# Fitting an antibody to a helical patch on an Entomomonas dehydrogenase

The binder, an antibody Fv, covers a mostly helical surface toward the C-terminal end of an Entomomonas dehydrogenase sequence, where acidic side chains and glutamines mix with leucines and aromatic rings. All structures and binding effects here are computed, not measured, and may be mistaken.

Target: MSQSITTTLEQLAHVRQILVALTETEQVSADEHALFIERFDELMQLLQDNAEDSQYLGQEIISQIFFRYPQVAHLIPRELLWFFGGDCLHFMPDEEIDLFQQLEDLQYQAESNGESFNWLQAKQQLLQKKP

Starting design: VH: EVQLQQSGAELVKPGASVKLSCTASGFISDKQIIHWVKQRPEQGLEWIGRILFALGETKYDPKFQGKATITADTSSNTAYLQLSSLTSEDTAVYYCARGTSFLYWGQGTTLTVSS VL: DIVLTQSQKFMSTSVGDRVSVTCKASQNVKNKLAWYQQKPGQSPKALIYSATSRQSGVPDRFTGSGSGTDFTLTISNVQSEDLAEYFCQQNYSFPYTFGGGTKLEIK

Predicted complex (target, then binder):
Amino acid sequence: MSQSITTTLEQLAHVRQILVALTETEQVSADEHALFIERFDELMQLLQDNAEDSQYLGQEIISQIFFRYPQVAHLIPRELLWFFGGDCLHFMPDEEIDLFQQLEDLQYQAESNGESFNWLQAKQQLLQKKP
Amino acid sequence: EVQLQQSGAELVKPGASVKLSCTASGFISDKQIIHWVKQRPEQGLEWIGRILFALGETKYDPKFQGKATITADTSSNTAYLQLSSLTSEDTAVYYCARGTSFLYWGQGTTLTVSS
Amino acid sequence: DIVLTQSQKFMSTSVGDRVSVTCKASQNVKNKLAWYQQKPGQSPKALIYSATSRQSGVPDRFTGSGSGTDFTLTISNVQSEDLAEYFCQQNYSFPYTFGGGTKLEIK
Repeated sequence: MSQSITTTLEQLAHVRQILVALTETEQVSADEHALFIERFDELMQLLQDNAEDSQYLGQEIISQIFFRYPQVAHLIPRELLWFFGGDCLHFMPDEEIDLFQQLEDLQYQAESNGESFNWLQAKQQLLQKKP
Repeated sequence: EVQLQQSGAELVKPGASVKLSCTASGFISDKQIIHWVKQRPEQGLEWIGRILFALGETKYDPKFQGKATITADTSSNTAYLQLSSLTSEDTAVYYCARGTSFLYWGQGTTLTVSS
Repeated sequence: DIVLTQSQKFMSTSVGDRVSVTCKASQNVKNKLAWYQQKPGQSPKALIYSATSRQSGVPDRFTGSGSGTDFTLTISNVQSEDLAEYFCQQNYSFPYTFGGGTKLEIK
């Protein structure tokens, strides 16, 4: 019960653009950054191939953005953290984990009943927060 | 279909400990959250706490700190509720439930604490 | 802790009637309020989430309304199988808490 592979690849492509933009700064080692982008491209290829290893590599790579590139960590779509799970969940507060779990459970129940499920609409309904 | 199967009824003596189980089947992920809820006729439903399977991370109602310990075994998709230093106040039906919307509930486990 | 008060512990009604079960929160919980039905001898069943949204498979005669601190579960065209206890529950902040319940009797 996760977002589509196509949607995930679109979100990864967006993150990749952000990482490439960092290449123009003096804040990163060019060699280390290039190697990280190569691993990022490997992840996208594995995901396109629906390889089992894509989940674990994604957990590692997305988590490493928080350690290596904290200045852009807030730009990572939250759906990527949820999609890959595992150690990515360390970067999600309890209320956010609860939000995504509710969405998946609602989707599963609706689809089990033969009903369509509007993910965006359900997410908007659940996104009310404390002032 | 998600199903939560709980362990059978327990009759235990005051002062002992007990460990109740809740096994999930059907759609399962390492991201699942299992809650534990206590029900007594006079006290209604009380949330005990929850565990996030992927991280083994727990949250508890302060009233149950020191009384309840929630654990999980991800390889068997099973959550556990351990209750220590049992008293008559622990006599209740204990439910597990999945997810924050509590869409899926176990059948309940009756715990009776009697001397 | 956020206290949820269901002021009526017991209600009696007839098939075909309309009944409203109320729940008042001690603090603003926005729309993070759910309703559950528990029939005798059974586990609770989810009816409403986010104050107003019906769970899949729940008949449309069950309607949730309210926000903030005052919430209502309305059952229109009451059926004999609606004999149950109804609980509100907030998932706005830990610890999650439940209302004391309202037992609905059907004549």

Binder residues are marked HC (heavy chain) or LC (light chain) and numbered sequentially along each chain. Unmarked residues belong to the target. Each variant is made from, and compared with, the best design so far, called the working design.

## 1. LC Y96->S

Problem: LC Y96, in CDR-L3, hydrogen-bonds to D98. In the model, does serine tighten or loosen the complex?

Solution: Neither, so tyrosine stays. Serine makes no steady contact and LC Y49 loses L126, suggesting that both interactions are dispensable here.

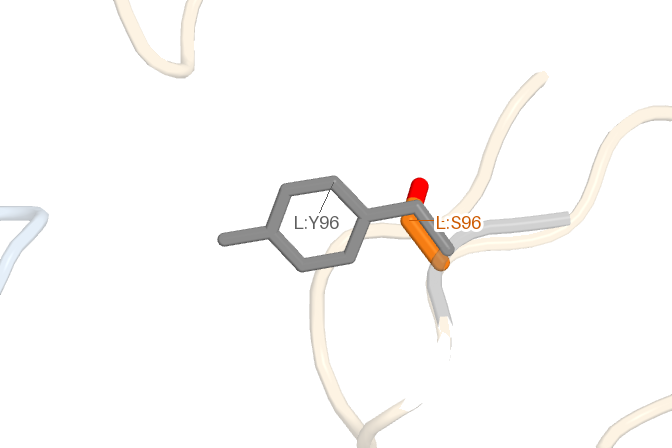
LC Y96->S, with the old binder overlaid on the new pose, the old side chain gray and the new orange; target residues, blue elsewhere, are too distant to appear. Here and below, any dashes link polar atoms that lie close in one sampled model; a bond that most other predictions lack is treated as absent in the text.

## 2. LC S53->L

Problem: LC S53, in CDR-L2, has no steady target contact. Is the target predicted to be bound less tightly with leucine here?

Solution: No, more tightly, and this becomes the working design. Leucine packs against Q125, although HC Y104 loses its packing on D105. The longer, nonpolar side chain probably covers surface that serine cannot reach.

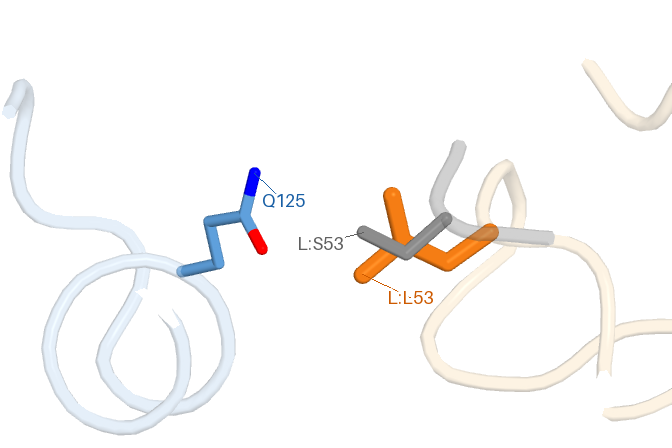
LC S53->L beside target Q125.

## 3. HC Y104->S

Problem: HC Y104, in CDR-H3, now hydrogen-bonds to Q109. Does the serine variant lose predicted affinity?

Solution: Yes, and it is discarded. Serine has no steady partner and the pose shifts. Contacts form elsewhere, but HC V2 leaves Y108 and the HC R50 salt bridge to D98 breaks. The ring may help seat the binder.

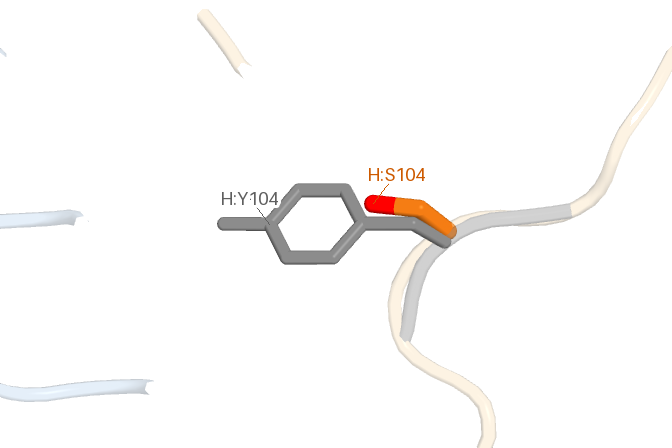
HC Y104->S, with the old binder overlaid on the new pose and no target residue near enough to draw.

## 4. HC F27->V

Problem: HC F27, in CDR-H1, rests against E104 and Y108. Say we substitute valine: gain, loss, or no real change in modelled binding?

Solution: Loss, so phenylalanine stays. Valine seems too short to hold either partner, and HC V2 also loses Y108. A new salt bridge joins LC K32 to E95, but those from HC R50 to D98 and HC K59 to D94 disappear.

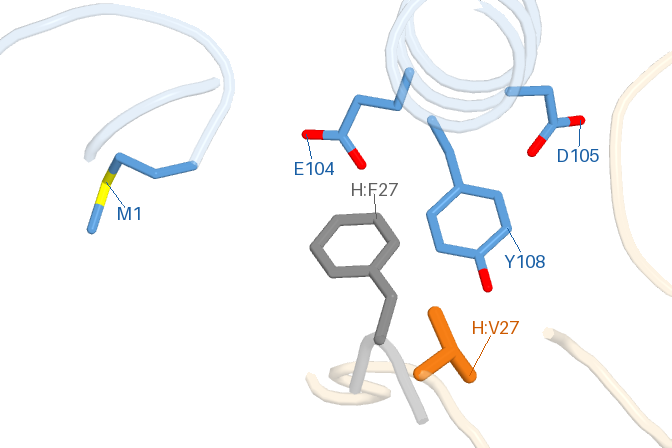
HC F27->V with target E104, D105 and Y108.

## 5. LC Y49->D

Problem: Framework residue LC Y49 lies against L106 and L126. Predict the consequence of aspartate for target engagement.

Solution: Probably no change, and the mutation is not kept. Aspartate finds no steady partner and the pose shifts. Several contacts go, but HC I33 gains packing on I97 and HC T100 a backbone hydrogen bond to D98, which may compensate.

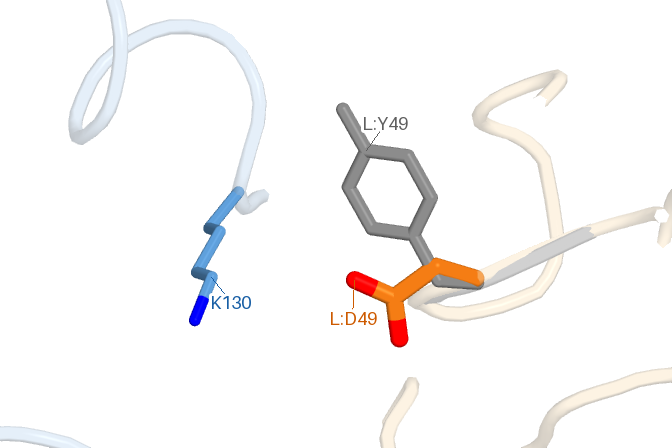
LC Y49->D near target K130, with the old binder overlaid on the new pose.

## 6. HC K31->M and HC I33->N

Problem: In CDR-H1, HC K31 hydrogen-bonds to the W82 backbone and touches W82, G85 and L89. HC I33 packs against Q101 and makes a backbone hydrogen bond to it. Do methionine and asparagine, respectively, leave predicted affinity intact?

Solution: No, it drops sharply, and both are rejected. The variant cannot be placed reliably on the target, so its contacts are unknown. Methionine lacks lysine's hydrogen-bonding amine, and asparagine is more polar than isoleucine; either or both could be responsible.

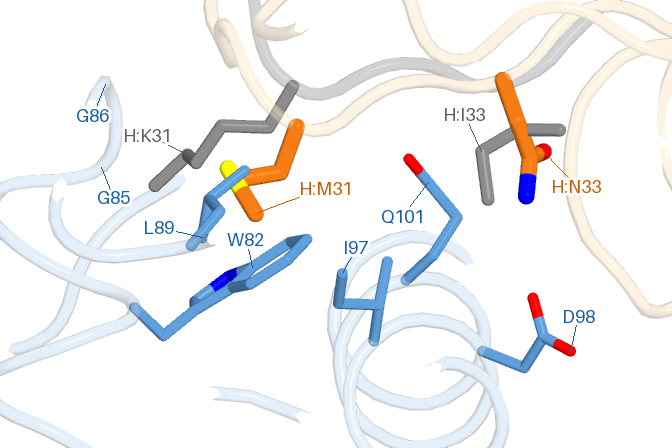
HC K31->M and HC I33->N overlaid on the earlier pose, with target W82, L89, I97 and Q101 among the residues drawn.

## 7. LC K32->R

Problem: LC K32, in CDR-L1, hydrogen-bonds to the L126 backbone. Does arginine tighten or loosen the modelled complex?

Solution: It loosens it, so lysine stays. Arginine only grazes D98 and Q102, and HC R50 loses its salt bridge to D98. With charge preserved, the likely problem is the fit of the broader guanidinium group.

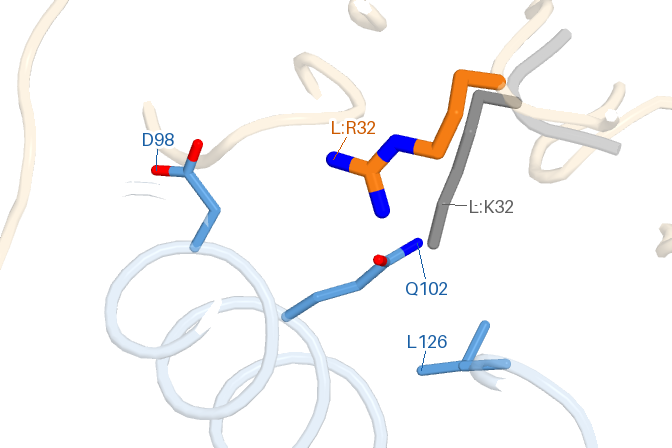
LC K32->R with target D98, Q102 and L126.

## 8. LC N31->T

Problem: LC N31, in CDR-L1, leans on Q128. Will the target be bound less tightly in the model with threonine?

Solution: No, about equally tightly, and the working design stands. Threonine also packs against Q128, so one small polar residue apparently substitutes for another.

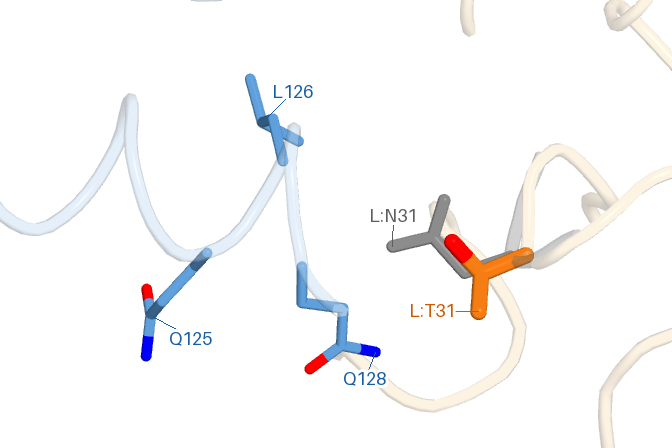
LC N31->T with target Q125, L126 and Q128.

## 9. HC Y104->W

Problem: HC Y104 still hydrogen-bonds to Q109. Does the tryptophan variant lose predicted affinity?

Solution: No, it gains a great deal and becomes the working design. Tryptophan packs against D105 and Y108. HC S29 gains a hydrogen bond to E104, while HC L52 loses L89. Serine, tyrosine and tryptophan rank in order of size, suggesting that broad aromatic coverage matters more than a hydroxyl.

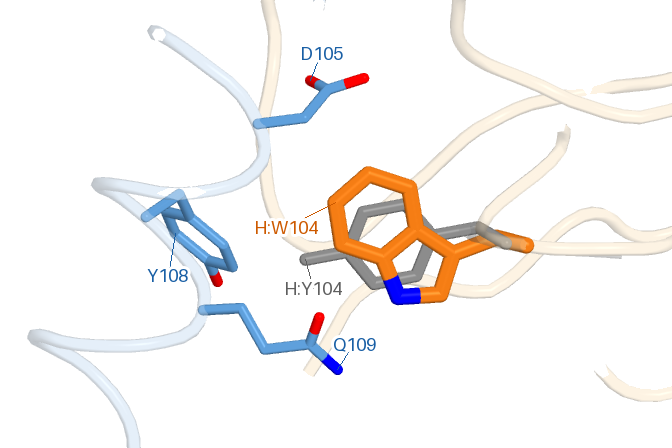
HC Y104->W with target D105, Y108 and Q109.

## 10. HC G99->V

Problem: HC G99, in CDR-H3, just brushes Q101 and D105. Suppose it becomes valine: gain, loss, or no real change in computed binding?

Solution: A large loss, so glycine stays. Valine packs against Q101, Q102 and D105, and HC R50 gains a salt bridge to D94, but HC T100 loses its hydrogen bond to the D98 backbone. A branched side chain probably crowds the helix or distorts the loop.

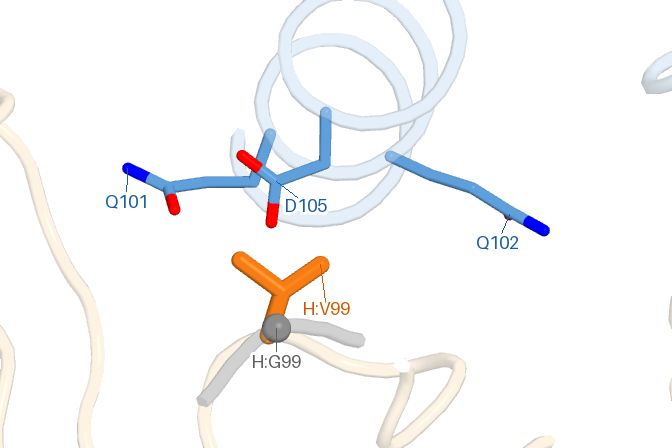
HC G99->V with target Q101, Q102 and D105.

## 11. HC L103->Q

Problem: HC L103, in CDR-H3, packs against D105 and Q109. What does glutamine predictably do to target engagement, if anything?

Solution: Engagement is predicted to weaken, and leucine is retained. Glutamine makes only glancing contact with Q102, D105 and Q109, and the hydrogen bond from HC S29 to E104 goes. Even these polar target residues seem to favor a nonpolar partner along their carbon atoms.

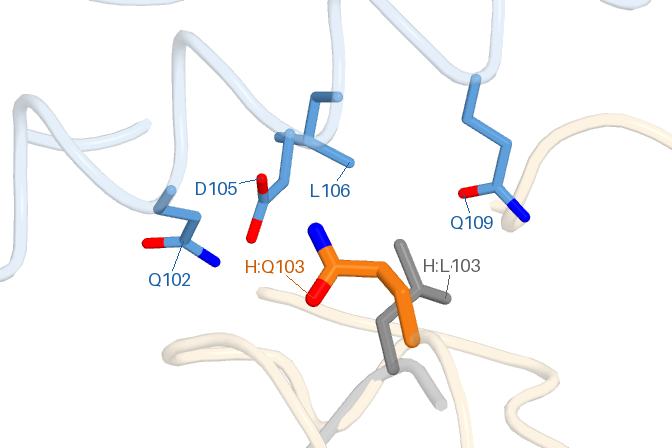
HC L103->Q with target Q102, D105, L106 and Q109.

## 12. LC N31->S

Problem: LC N31 now only skims L126 and Q128. Does serine leave predicted affinity intact?

Solution: Yes, it is essentially unchanged, and asparagine stays. Serine hydrogen-bonds to Q128 with no evident benefit, perhaps because water serves that loop residue equally well. As with threonine, the position looks tolerant.

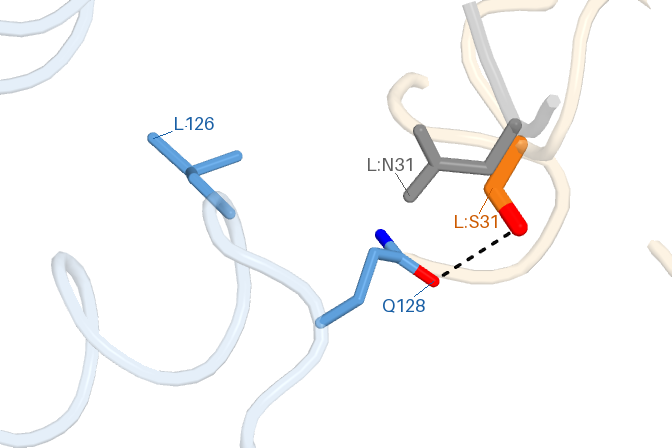
LC N31->S with target L126 and Q128.

## 13. HC A54->P

Problem: HC A54, in CDR-H2, lightly touches L89. In the model, does proline tighten or loosen the complex?

Solution: Neither, and it is not adopted. Proline grazes G86 and L89, and HC K31 gains a hydrogen bond to the F83 backbone. The loop seems to accommodate the ring without burying much more surface.

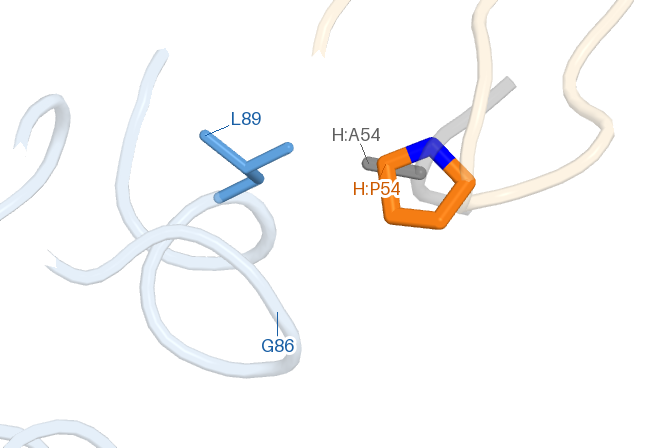
HC A54->P with target G86 and L89.

## 14. HC L52->F and LC F94->Y

Problem: HC L52, in CDR-H2, packs against I97, while LC F94, in CDR-L3, hardly reaches D94. Is the target expected to be bound less tightly after both mutations?

Solution: No, more tightly, and both enter the working design. HC F52 spans W82, L89 and I97, while LC Y94 packs against D98 and hydrogen-bonds to it. HC L103 gains contact with L106, among other additions, though HC S29 loses its bond to E104. A larger ring on a hydrophobic patch and a hydroxyl beside a carboxylate are both plausible gains, but their contributions cannot be separated.

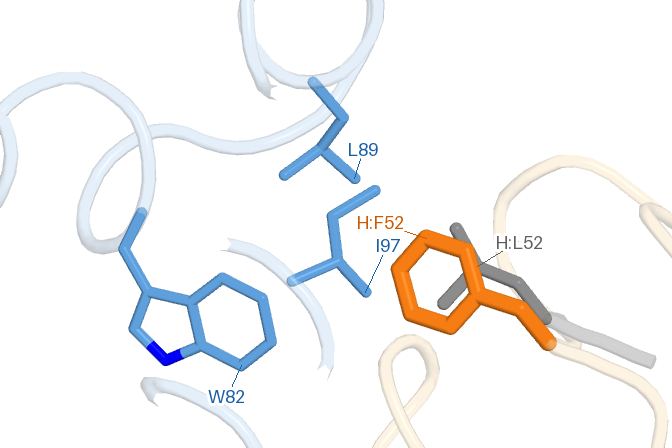
HC L52->F with target W82, L89 and I97.

## What this target wants

The best design combines LC S53->L, HC Y104->W, HC L52->F and LC F94->Y. It is predicted to bind far better than the starting design, with a confidently modelled interface.

Final design: VH: EVQLQQSGAELVKPGASVKLSCTASGFISDKQIIHWVKQRPEQGLEWIGRIFFALGETKYDPKFQGKATITADTSSNTAYLQLSSLTSEDTAVYYCARGTSFLWWGQGTTLTVSS VL: DIVLTQSQKFMSTSVGDRVSVTCKASQNVKNKLAWYQQKPGQSPKALIYSATLRQSGVPDRFTGSGSGTDFTLTISNVQSEDLAEYFCQQNYSYPYTFGGGTKLEIK

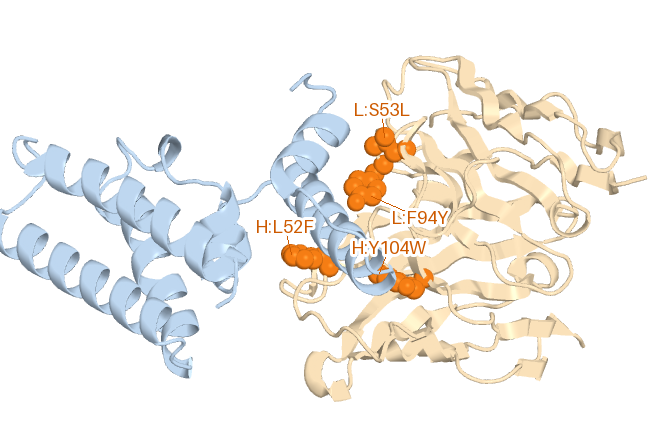
The final complex, with the target pale blue, the binder pale orange and the changed side chains as orange spheres.

The predictions favor large nonpolar side chains along the helix from E104 to Q109: tryptophan at HC 104, phenylalanine at HC 27 and leucine at HC 103. They also favor leucine at LC 53 against Q125 and, as a pair, phenylalanine at HC 52 and tyrosine at LC 94.

Polar contacts complete the modelled interface. Lysines at HC 31 and LC 32 bond to the target backbone, while HC R50, HC K59 and HC R98, none of them varied, pair with D98, D94 and D105. LC 31, LC 49, LC 96 and HC 54 tolerate the substitutions tried.

The predictions argue against shrinking HC 27 or HC 104, putting glutamine at HC 103 or arginine at LC 32, and making the two mutations at HC 31 and HC 33 together. They favor keeping glycine at HC 99, where extra contacts come with much weaker predicted binding.